Antibody swaps against a CdiI immunity protein

The target, a CdiI immunity protein domain-containing protein from Bradymonadales (possibly just one domain): MNSNTERPQSLLDRWADFIRDVARGYTFTIYDYENDLSIRDHLERMFVELNSDSVSALIQQRVEVLDDVYRRVTTFVESPPWKHSRDKSDLSWWWHRVPNKLVGDLAEDLKDL

The starting antibody Fv, heavy and light chains: VH: QVQLQQSDAELVKPGASVKISCKASGYISPVELIHWAKQKPEQGLEWIGYIKLSTGKTKYNEKFKGKATLTADKSSSTAYMQLNSLTSEDSAVYFCKRTEPDHWGQGTTLTVSS VL: DIQMTQSPASLSVSVGETVTITCRASENVYIDLAWYQQKQGKSPQLLVYAADNLADGVPSRFSGSGSGTQYSLKINSLQSEDFGSYYCQHYYRSPYTFGGGTRLEIK

Backbone model:
Amino acid sequence: MNSNTERPQSLLDRWADFIRDVARGYTFTIYDYENDLSIRDHLERMFVELNSDSVSALIQQRVEVLDDVYRRVTTFVESPPWKHSRDKSDLSWWWHRVPNKLVGDLAEDLKDL
Amino acid sequence: QVQLQQSDAELVKPGASVKISCKASGYISPVELIHWAKQKPEQGLEWIGYIKLSTGKTKYNEKFKGKATLTADKSSSTAYMQLNSLTSEDSAVYFCKRTEPDHWGQGTTLTVSS
Amino acid sequence: DIQMTQSPASLSVSVGETVTITCRASENVYIDLAWYQQKQGKSPQLLVYAADNLADGVPSRFSGSGSGTQYSLKINSLQSEDFGSYYCQHYYRSPYTFGGGTRLEIK
Repeated sequence: MNSNTERPQSLLDRWADFIRDVARGYTFTIYDYENDLSIRDHLERMFVELNSDSVSALIQQRVEVLDDVYRRVTTFVESPPWKHSRDKSDLSWWWHRVPNKLVGDLAEDLKDL
Repeated sequence: QVQLQQSDAELVKPGASVKISCKASGYISPVELIHWAKQKPEQGLEWIGYIKLSTGKTKYNEKFKGKATLTADKSSSTAYMQLNSLTSEDSAVYFCKRTEPDHWGQGTTLTVSS
Repeated sequence: DIQMTQSPASLSVSVGETVTITCRASENVYIDLAWYQQKQGKSPQLLVYAADNLADGVPSRFSGSGSGTQYSLKINSLQSEDFGSYYCQHYYRSPYTFGGGTRLEIK
């Protein structure tokens, strides 16, 4: 494994773990959720940097599979509750999603907002 | 701009308890967490735990369970940390801080002396 | 819980030298890592967040790097105002633990 793939693989693993937590019921705080969700922003920037080689294509293919799972375990919202999304008019699609299963600290935080 | 103002330095005897306050002023998010940290002279920072100001919900570093008790008064936007059964090992500067970024209280020096 | 192991505990170096301070996490913290500088008698001040992003106003001689479980803070061309203590902290999942700290002294 070369140095060009180490950071993307780690972030991709985090994206996958986050989606798993969301599917099972994300129990951590809204701060934790926003940190996890922001990893998808980092991956998007890497797609720009990781131009057209076959390693980049495999990484992008895995991200697309995971994104489909995220869409299935979340619901679109027009006005998302995230602090990151405040004052922004062209949010990436993942910032417009909230978990279908609301439990734990995240559920309490969202209710308190 | 949020500011965190901590209570004044304390000089107490072994075996006593002390309650340190951290008052937040300015806008405070309904989901705001106040973290606490301990720093002995010339030693590292240790994370004690946090408290959610609006509900009083806490999370502790296991090392400090039984030693520290975090509480909050939502109406005054004040977090509290009570330290029990004080010994000289509890002598330290105690900081409060918000979850993000560099908003720290000024610190409260606790001296436990016979 | 995720434990942060910071090294070295102290350094004695001269102005103009380059120093590297490291933090190792017991589990992956996925770049949710901050570095703080603390001057004697003051509260900590944020230097770096998200492993490699400089906080506003931090001189470019500071840089952060790392991913996974291994992170570093580098100070190029050390200045006299850089002495003090340095701490890493992860913020991936609570508990948000600190490293043990590095005291940087000018020789």

The site is mostly helical. The heavy chain meets target Ile30, Tyr31 and an acidic stretch from Asp105 to Asp112, while the light chain reaches target Arg14, Asn35, Asp36, His42 and their neighbours. Numbering runs sequentially along each chain, without an antibody numbering scheme.

All structures and effects here are computed, with each outcome drawn from comparing modelled interfaces rather than from measurement. Each candidate is built on, and judged against, the baseline, meaning the best design so far.

Q: Hey, light p.Ala51Leu: good idea or bad idea for binding?

A: Good idea; predicted affinity rises, and this becomes the baseline. In CDR-L2, Ala51 has no lasting target contact, and the larger leucine only grazes target Arg7. Light Asp52 also loses its salt bridge to Arg7, so the contacts leave the gain unexplained.

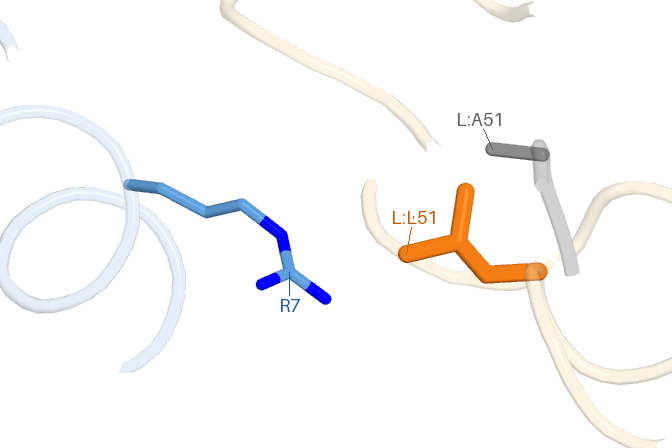
Light p.Ala51Leu beside target Arg7, with the old side chain gray, the new one orange and the target's residues blue. Here and below, any dashes link polar atoms that lie close in one sampled model; only those that persist from model to model count as bonds in the text.

Q: Do heavy p.Thr99Val and light p.Leu51Ala reduce affinity for the target?

A: Yes, predicted affinity falls, so the baseline stays. In CDR-H3, Val99 rests against target Tyr31 as threonine does and adds a backbone hydrogen bond to Lys83. But the antibody shifts, drawing heavy Val31 away from target Tyr31 and Asp109. Giving up light Leu51 may also contribute.

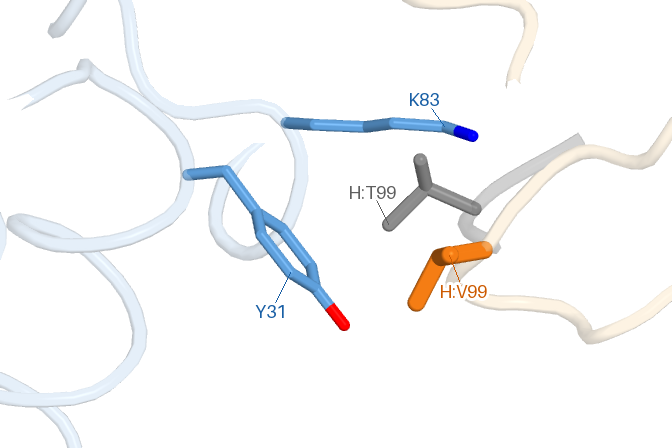
Heavy p.Thr99Val near target Tyr31 and Lys83, with the old binder laid onto the new pose.

Q: Statement: heavy p.Val31Ile would impair recognition of the target. True?

A: True in the model, and the baseline keeps valine. This CDR-H1 residue nestles among target Ile30, Tyr31, Asp109 and Leu113. Isoleucine keeps those neighbours but loses the backbone hydrogen bond to Tyr31, perhaps because its extra carbon nudges the loop in this setting.

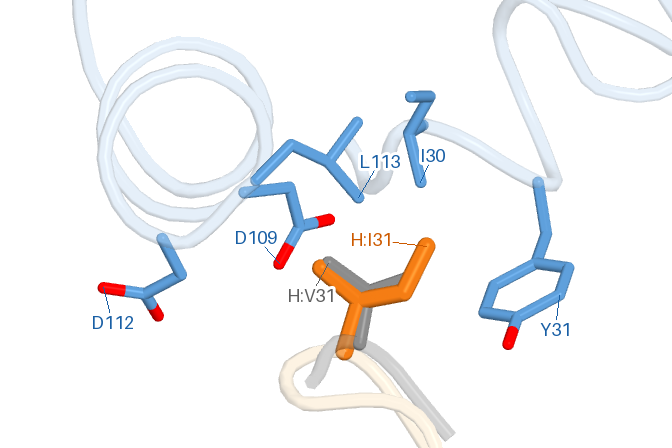
Heavy p.Val31Ile among target Ile30, Tyr31, Asp109 and Leu113.

Q: Could heavy p.Thr99Ile with light p.Ile31Tyr, p.Leu51Ile and p.Tyr91Arg boost binding?

A: No, predicted binding falls sharply, and the candidate is dropped. Light Tyr31, in CDR-L1, gains a hydrogen bond to target Arg7 but gives up isoleucine's contacts with Ser38 and Ile39. Light Arg91 hardly reaches target Asn35, which tyrosine lies against. The antibody shifts, and light Asp52 loses its salt bridge to target Arg45. Poorer light-chain fit is plausible, though no swap is isolated.

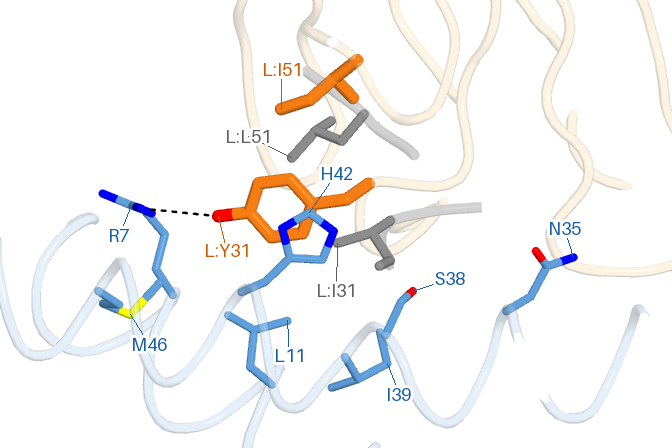
Light p.Ile31Tyr and p.Leu51Ile near target Arg7, Ser38, Ile39 and His42.

Q: Can you say whether heavy p.Thr58Ala and p.Thr99Val with light p.Ile31Val and p.Leu51Ala raise binding?

A: They don't; they lower predicted binding, so none is kept. Heavy position 58 stays off the target, while light Val31 trades target Ser38, Ile39 and His42 for Leu11. As in the earlier Val99 and Ala51 pairing, the heavy chain moves toward target Lys83 and heavy Val31 leaves target Tyr31, suggesting a shared cause.

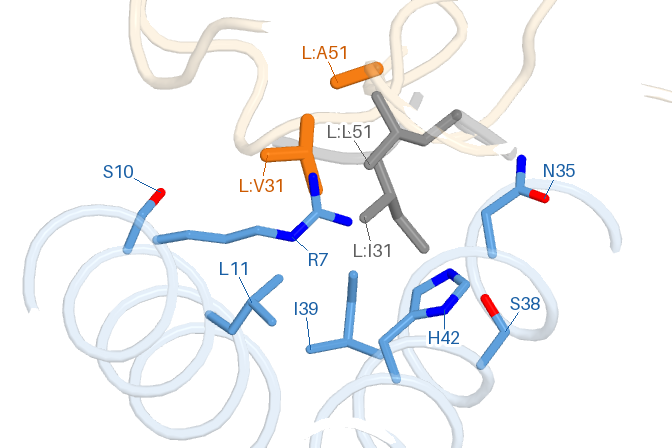
Light p.Ile31Val and p.Leu51Ala near target Arg7, Leu11, Ile39 and His42.

Q: Hey, heavy p.Glu32Ser with light p.Asp52Asn: good idea or bad idea?

A: Bad idea; predicted binding drops steeply, with no reliable placement of the antibody. The baseline stands. Heavy Glu32 only brushes target Tyr31, but light Asp52 hydrogen-bonds to target His42 and forms a salt bridge with Arg45. Neutral asparagine cannot form that bridge, making it the likelier, though unproven, cause.

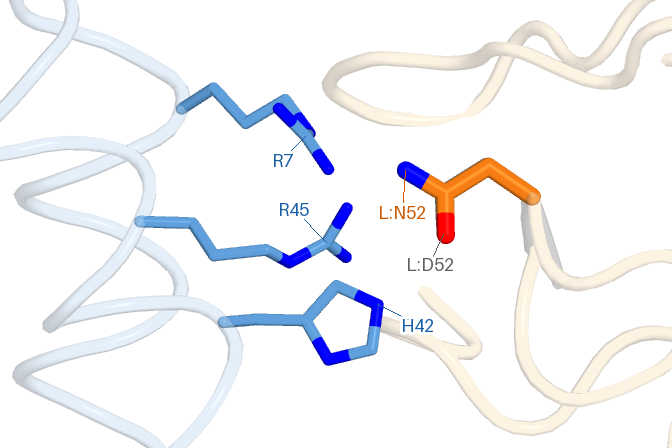
Light p.Asp52Asn near target His42 and Arg45, with the variant laid onto the earlier design's pose.

Q: Do heavy p.Val31Ile and light p.Ile31Thr, p.Ala50Pro and p.Tyr96Phe reduce affinity?

A: Yes, predicted affinity plunges, and the baseline is unchanged. The model cannot settle on a complex, so new contacts are unknown. Threonine puts a polar group where light Ile31 meets target Ile39, and proline could distort the backbone through which light Ala50 bonds to target His42. Either might hurt.

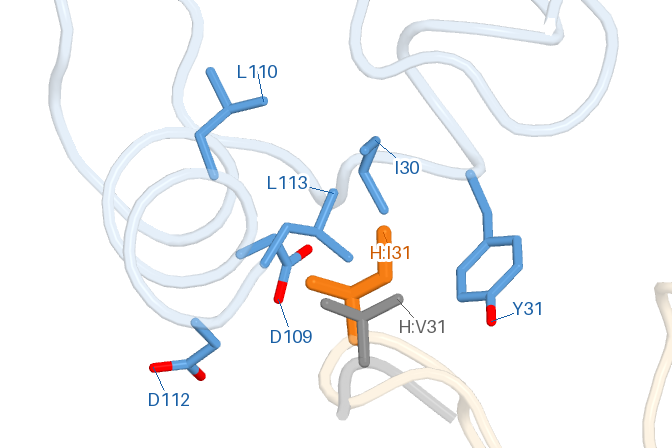
Heavy p.Val31Ile near target Ile30, Tyr31 and Leu113, with the variant laid onto the earlier design's pose.

Q: Statement: heavy p.Val31Leu with light p.Tyr30Phe would impair recognition. True?

A: True; modelled recognition suffers badly, leaving no trustworthy arrangement, and both swaps are discarded. Leucine branches farther from the backbone than valine and may fit poorly beside target Ile30 and Tyr31. Phenylalanine removes the hydroxyl from a ring lying against target Ser10 and Arg14. Their effects cannot be separated.

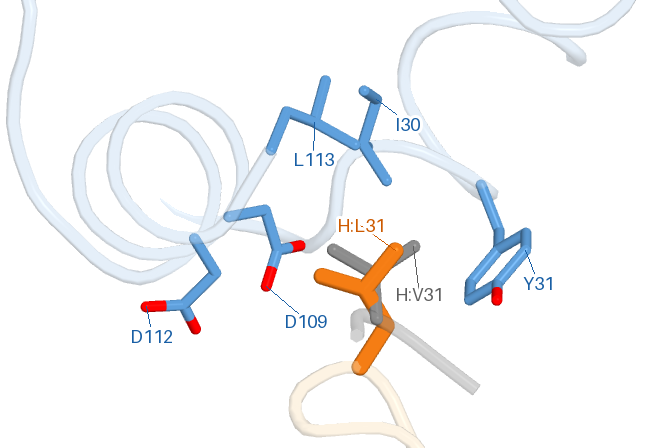
Heavy p.Val31Leu beside target Ile30, Tyr31, Asp109 and Leu113.

Q: Could heavy p.Val31Ile and p.Thr99Glu with light p.Ile31Val and p.Tyr92Arg boost binding?

A: Yes, predicted binding improves, and all four enter the baseline. Heavy Glu99 keeps threonine's contact with target Tyr31 and adds a salt bridge to Lys83. In CDR-L3, Arg92 pairs with target Asp36, though it sits near the like-charged Arg14. Heavy Glu100 also gains a bridge to target Arg86. These charge pairs may outweigh heavy Ile31's missing backbone bond and light Val31's lost contact with target Ser38.

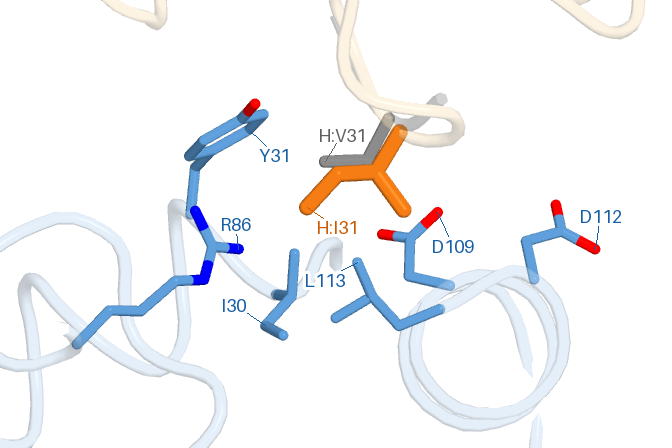
Heavy p.Val31Ile among target Ile30, Tyr31, Asp109 and Leu113.

Q: Can you say whether light p.Ala50His with p.Pro95Arg raises binding?

A: It does in the prediction, and both join the baseline. His50 keeps alanine's backbone bond to target His42, while its polar ring lies against Asn35 and Ser38 and hydrogen-bonds to Asn35. Light position 95 makes no lasting contact either way. Heavy Ile31 gains the backbone bond to target Tyr31, while heavy Glu99 lets go of Lys83. Histidine offers the visible explanation, but arginine could act indirectly.

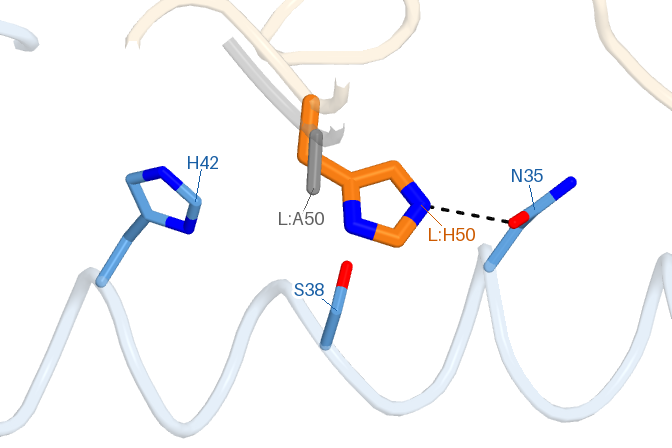
Light p.Ala50His beside target Asn35, Ser38 and His42.

Q: Hey, heavy p.Glu100Leu: good idea or bad idea?

A: Neither, really. Predicted binding holds steady, and glutamate stays. Leucine preserves this CDR-H3 position's contact with target Tyr31 and removes a negative charge near Glu34, suggesting that this repulsion costs little.

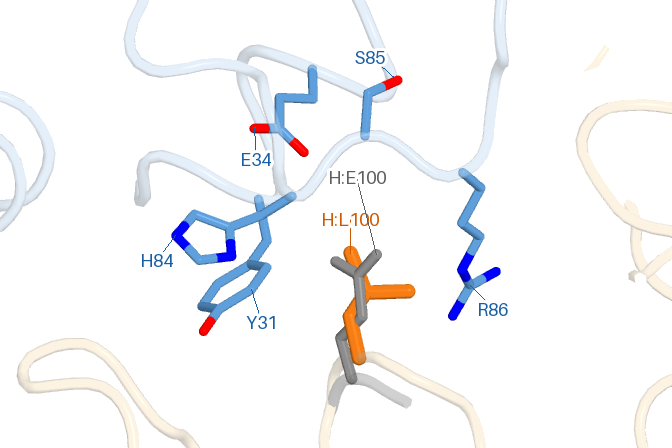
Heavy p.Glu100Leu near target Tyr31, Glu34 and Arg86.

Q: Do heavy p.Ile31Val and p.Glu99Thr with light p.Val31Ile and p.Arg92Tyr reduce affinity?

A: No, predicted affinity is about the same, and the baseline stays. These reversions preserve the heavy chain's contacts with target Tyr31 and restore light Ile31's contact with Ser38, while light positions 92 and 93 lose their bridges to target Asp36. With light His50 and Arg95 present, the earlier four swaps appear dispensable as a group.

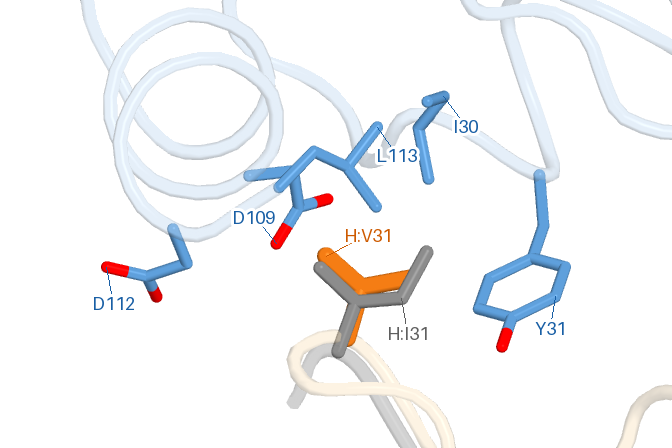
Heavy p.Ile31Val among target Ile30, Tyr31, Asp109 and Leu113.

Q: Statement: heavy p.Ile31Thr and p.Thr55Ser with light p.His50Ala and p.Arg92Tyr would impair recognition. True?

A: Not true; modelled recognition stays steady, so nothing is adopted. Heavy Thr31, branched like isoleucine, keeps the same neighbours and adds a hydrogen bond to target Tyr31. Heavy Ser55 gives up only a faint touch on target Asp112. Light Ala50 loses target Asn35 and Ser38 but still bonds to His42. Either histidine contributes little or another swap compensates.

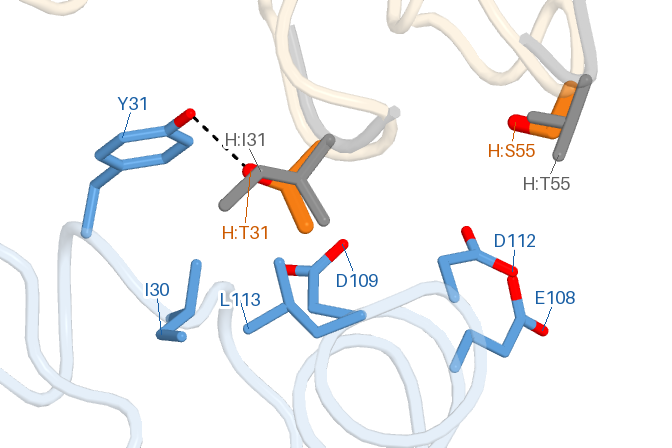
Heavy p.Ile31Thr and p.Thr55Ser near target Ile30, Tyr31, Asp109 and Asp112.

Q: Could heavy p.Pro30Ala and p.Leu33Val with light p.Val29Lys and p.Leu51Phe boost binding?

A: No, predicted binding declines, and the baseline holds. The smaller heavy residues still meet target Asp112 and Tyr31, light Lys29 only skims target Arg14, and light Phe51 leans on His42. Despite new salt bridges elsewhere, hydrogen bonds from heavy Ile31 to target Tyr31 and light Asn28 to target Ser10 disappear. Altered loop shapes may be responsible.

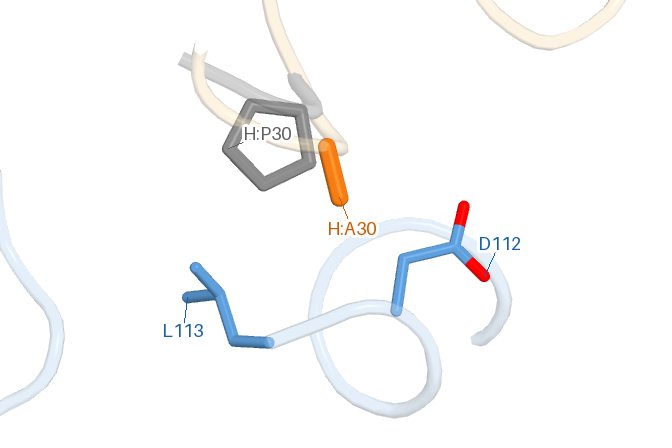
Heavy p.Pro30Ala beside target Asp112 and Leu113.

Q: Can you say whether heavy p.Pro30Ser and p.Lys52Thr with light p.Tyr30Arg and p.Arg93Gln raise binding?

A: They don't; predicted binding is lower, and they are set aside. Heavy Thr52 loses lysine's salt bridges to target Glu108, Asp109 and Asp112. Light Gln93 replaces arginine's bridges to target Asp21 and Asp36 with hydrogen bonds, and light Arg30 sits only loosely on target Ser10 and Arg14. Lost charge pairing probably outweighs heavy Ser30's new bond to the target's Asp112 backbone.

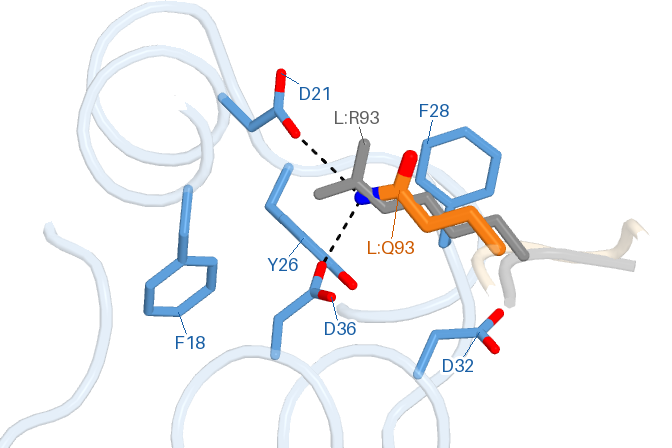
Light p.Arg93Gln near target Asp21, Phe28, Asp32 and Asp36.

Q: Hey, heavy p.Glu100Leu with light p.Arg92Tyr: good idea or bad idea?

A: Neither; predicted binding is level, so the baseline remains. Heavy Leu100 touches target Tyr31 and Lys83. Light Tyr92 still lies against target Arg14, shedding both arginine's repulsion there and its attraction to Asp36, which may roughly cancel.

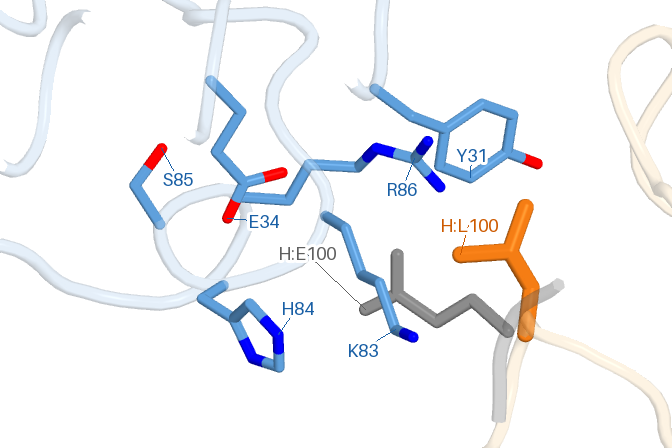
Heavy p.Glu100Leu near target Tyr31, Glu34 and Lys83.

Q: Does light p.Arg92Ser reduce affinity?

A: No, predicted affinity is essentially unchanged, and arginine stays. Little serine loses target Arg14 and Asp36 and just brushes target Asp32. Tested alone, this swap suggests that arginine's salt bridge brings little net benefit beside a like charge.

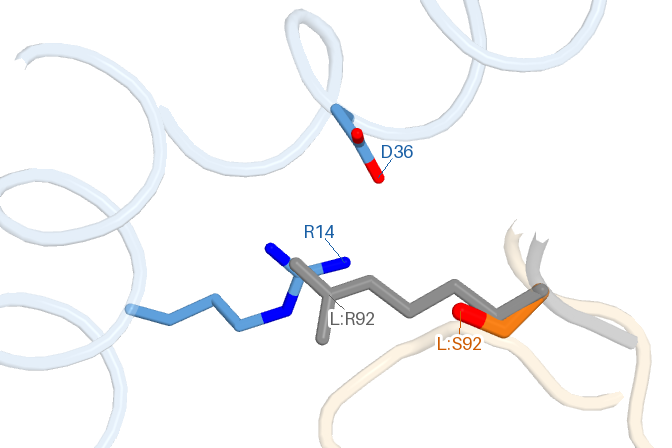
Light p.Arg92Ser near target Arg14 and Asp36.

Q: Statement: heavy p.Ile31Tyr with light p.Val31Asp would impair recognition. True?

A: True, predicted recognition weakens, and neither is kept. The bulky heavy Tyr31 retains its neighbours but loses the backbone bond to target Tyr31. Light Asp31 gains a bridge to target Arg7 and a hydrogen bond to His42, yet leaves Ile39, while light His50 and Asp52 lose their own bonds to His42. Bulk at one position or charge at the other may be the problem.

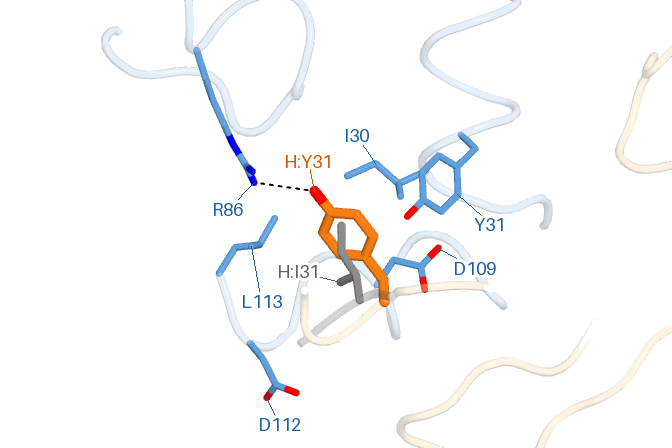
Heavy p.Ile31Tyr among target Ile30, Tyr31, Asp109 and Leu113.

The best design overall carries heavy p.Val31Ile and p.Thr99Glu with light p.Ile31Val, p.Ala50His, p.Ala51Leu, p.Tyr92Arg and p.Pro95Arg. Its interface is confidently modelled, and its predicted binding is far better than the starting antibody's.

Its sequences: VH: QVQLQQSDAELVKPGASVKISCKASGYISPIELIHWAKQKPEQGLEWIGYIKLSTGKTKYNEKFKGKATLTADKSSSTAYMQLNSLTSEDSAVYFCKREEPDHWGQGTTLTVSS VL: DIQMTQSPASLSVSVGETVTITCRASENVYVDLAWYQQKQGKSPQLLVYHLDNLADGVPSRFSGSGSGTQYSLKINSLQSEDFGSYYCQHYRRSRYTFGGGTRLEIK

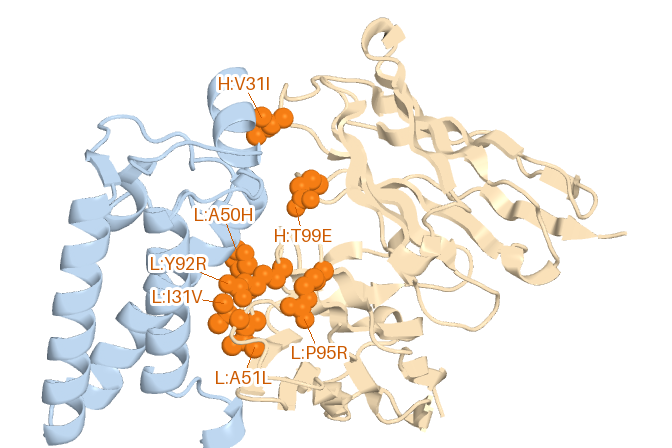
The whole final complex, with the target pale blue, the binder pale orange and side chains that differ from the start as orange spheres.

So what does this target want? The predictions favor a compact, beta-branched residue at heavy 31 (valine, isoleucine or threonine, depending on context) against target Ile30 and Tyr31, and valine or isoleucine at light 31 against target Ile39 and His42. They favor leucine over alanine at light 51, and accept histidine or alanine at light 50.

The favored designs also keep complementary charges: heavy Lys52 and Lys57 facing the target's acidic stretch from Asp105 to Asp112, light Arg93 facing target Asp21 and Asp36, and light Asp52 facing target Arg45. Light Tyr30 and Tyr91 supply rings against target Arg14 and Asn35. None of these was changed alone, so their importance is inferred. Heavy 100 and light 92 look tolerant.

The predictions disfavor candidates that neutralize heavy Lys52, light Asp52 or light Arg93, put leucine or tyrosine at heavy 31, place a bulky or polar residue at light 31, or introduce proline at light 50, though each of those swaps comes with others.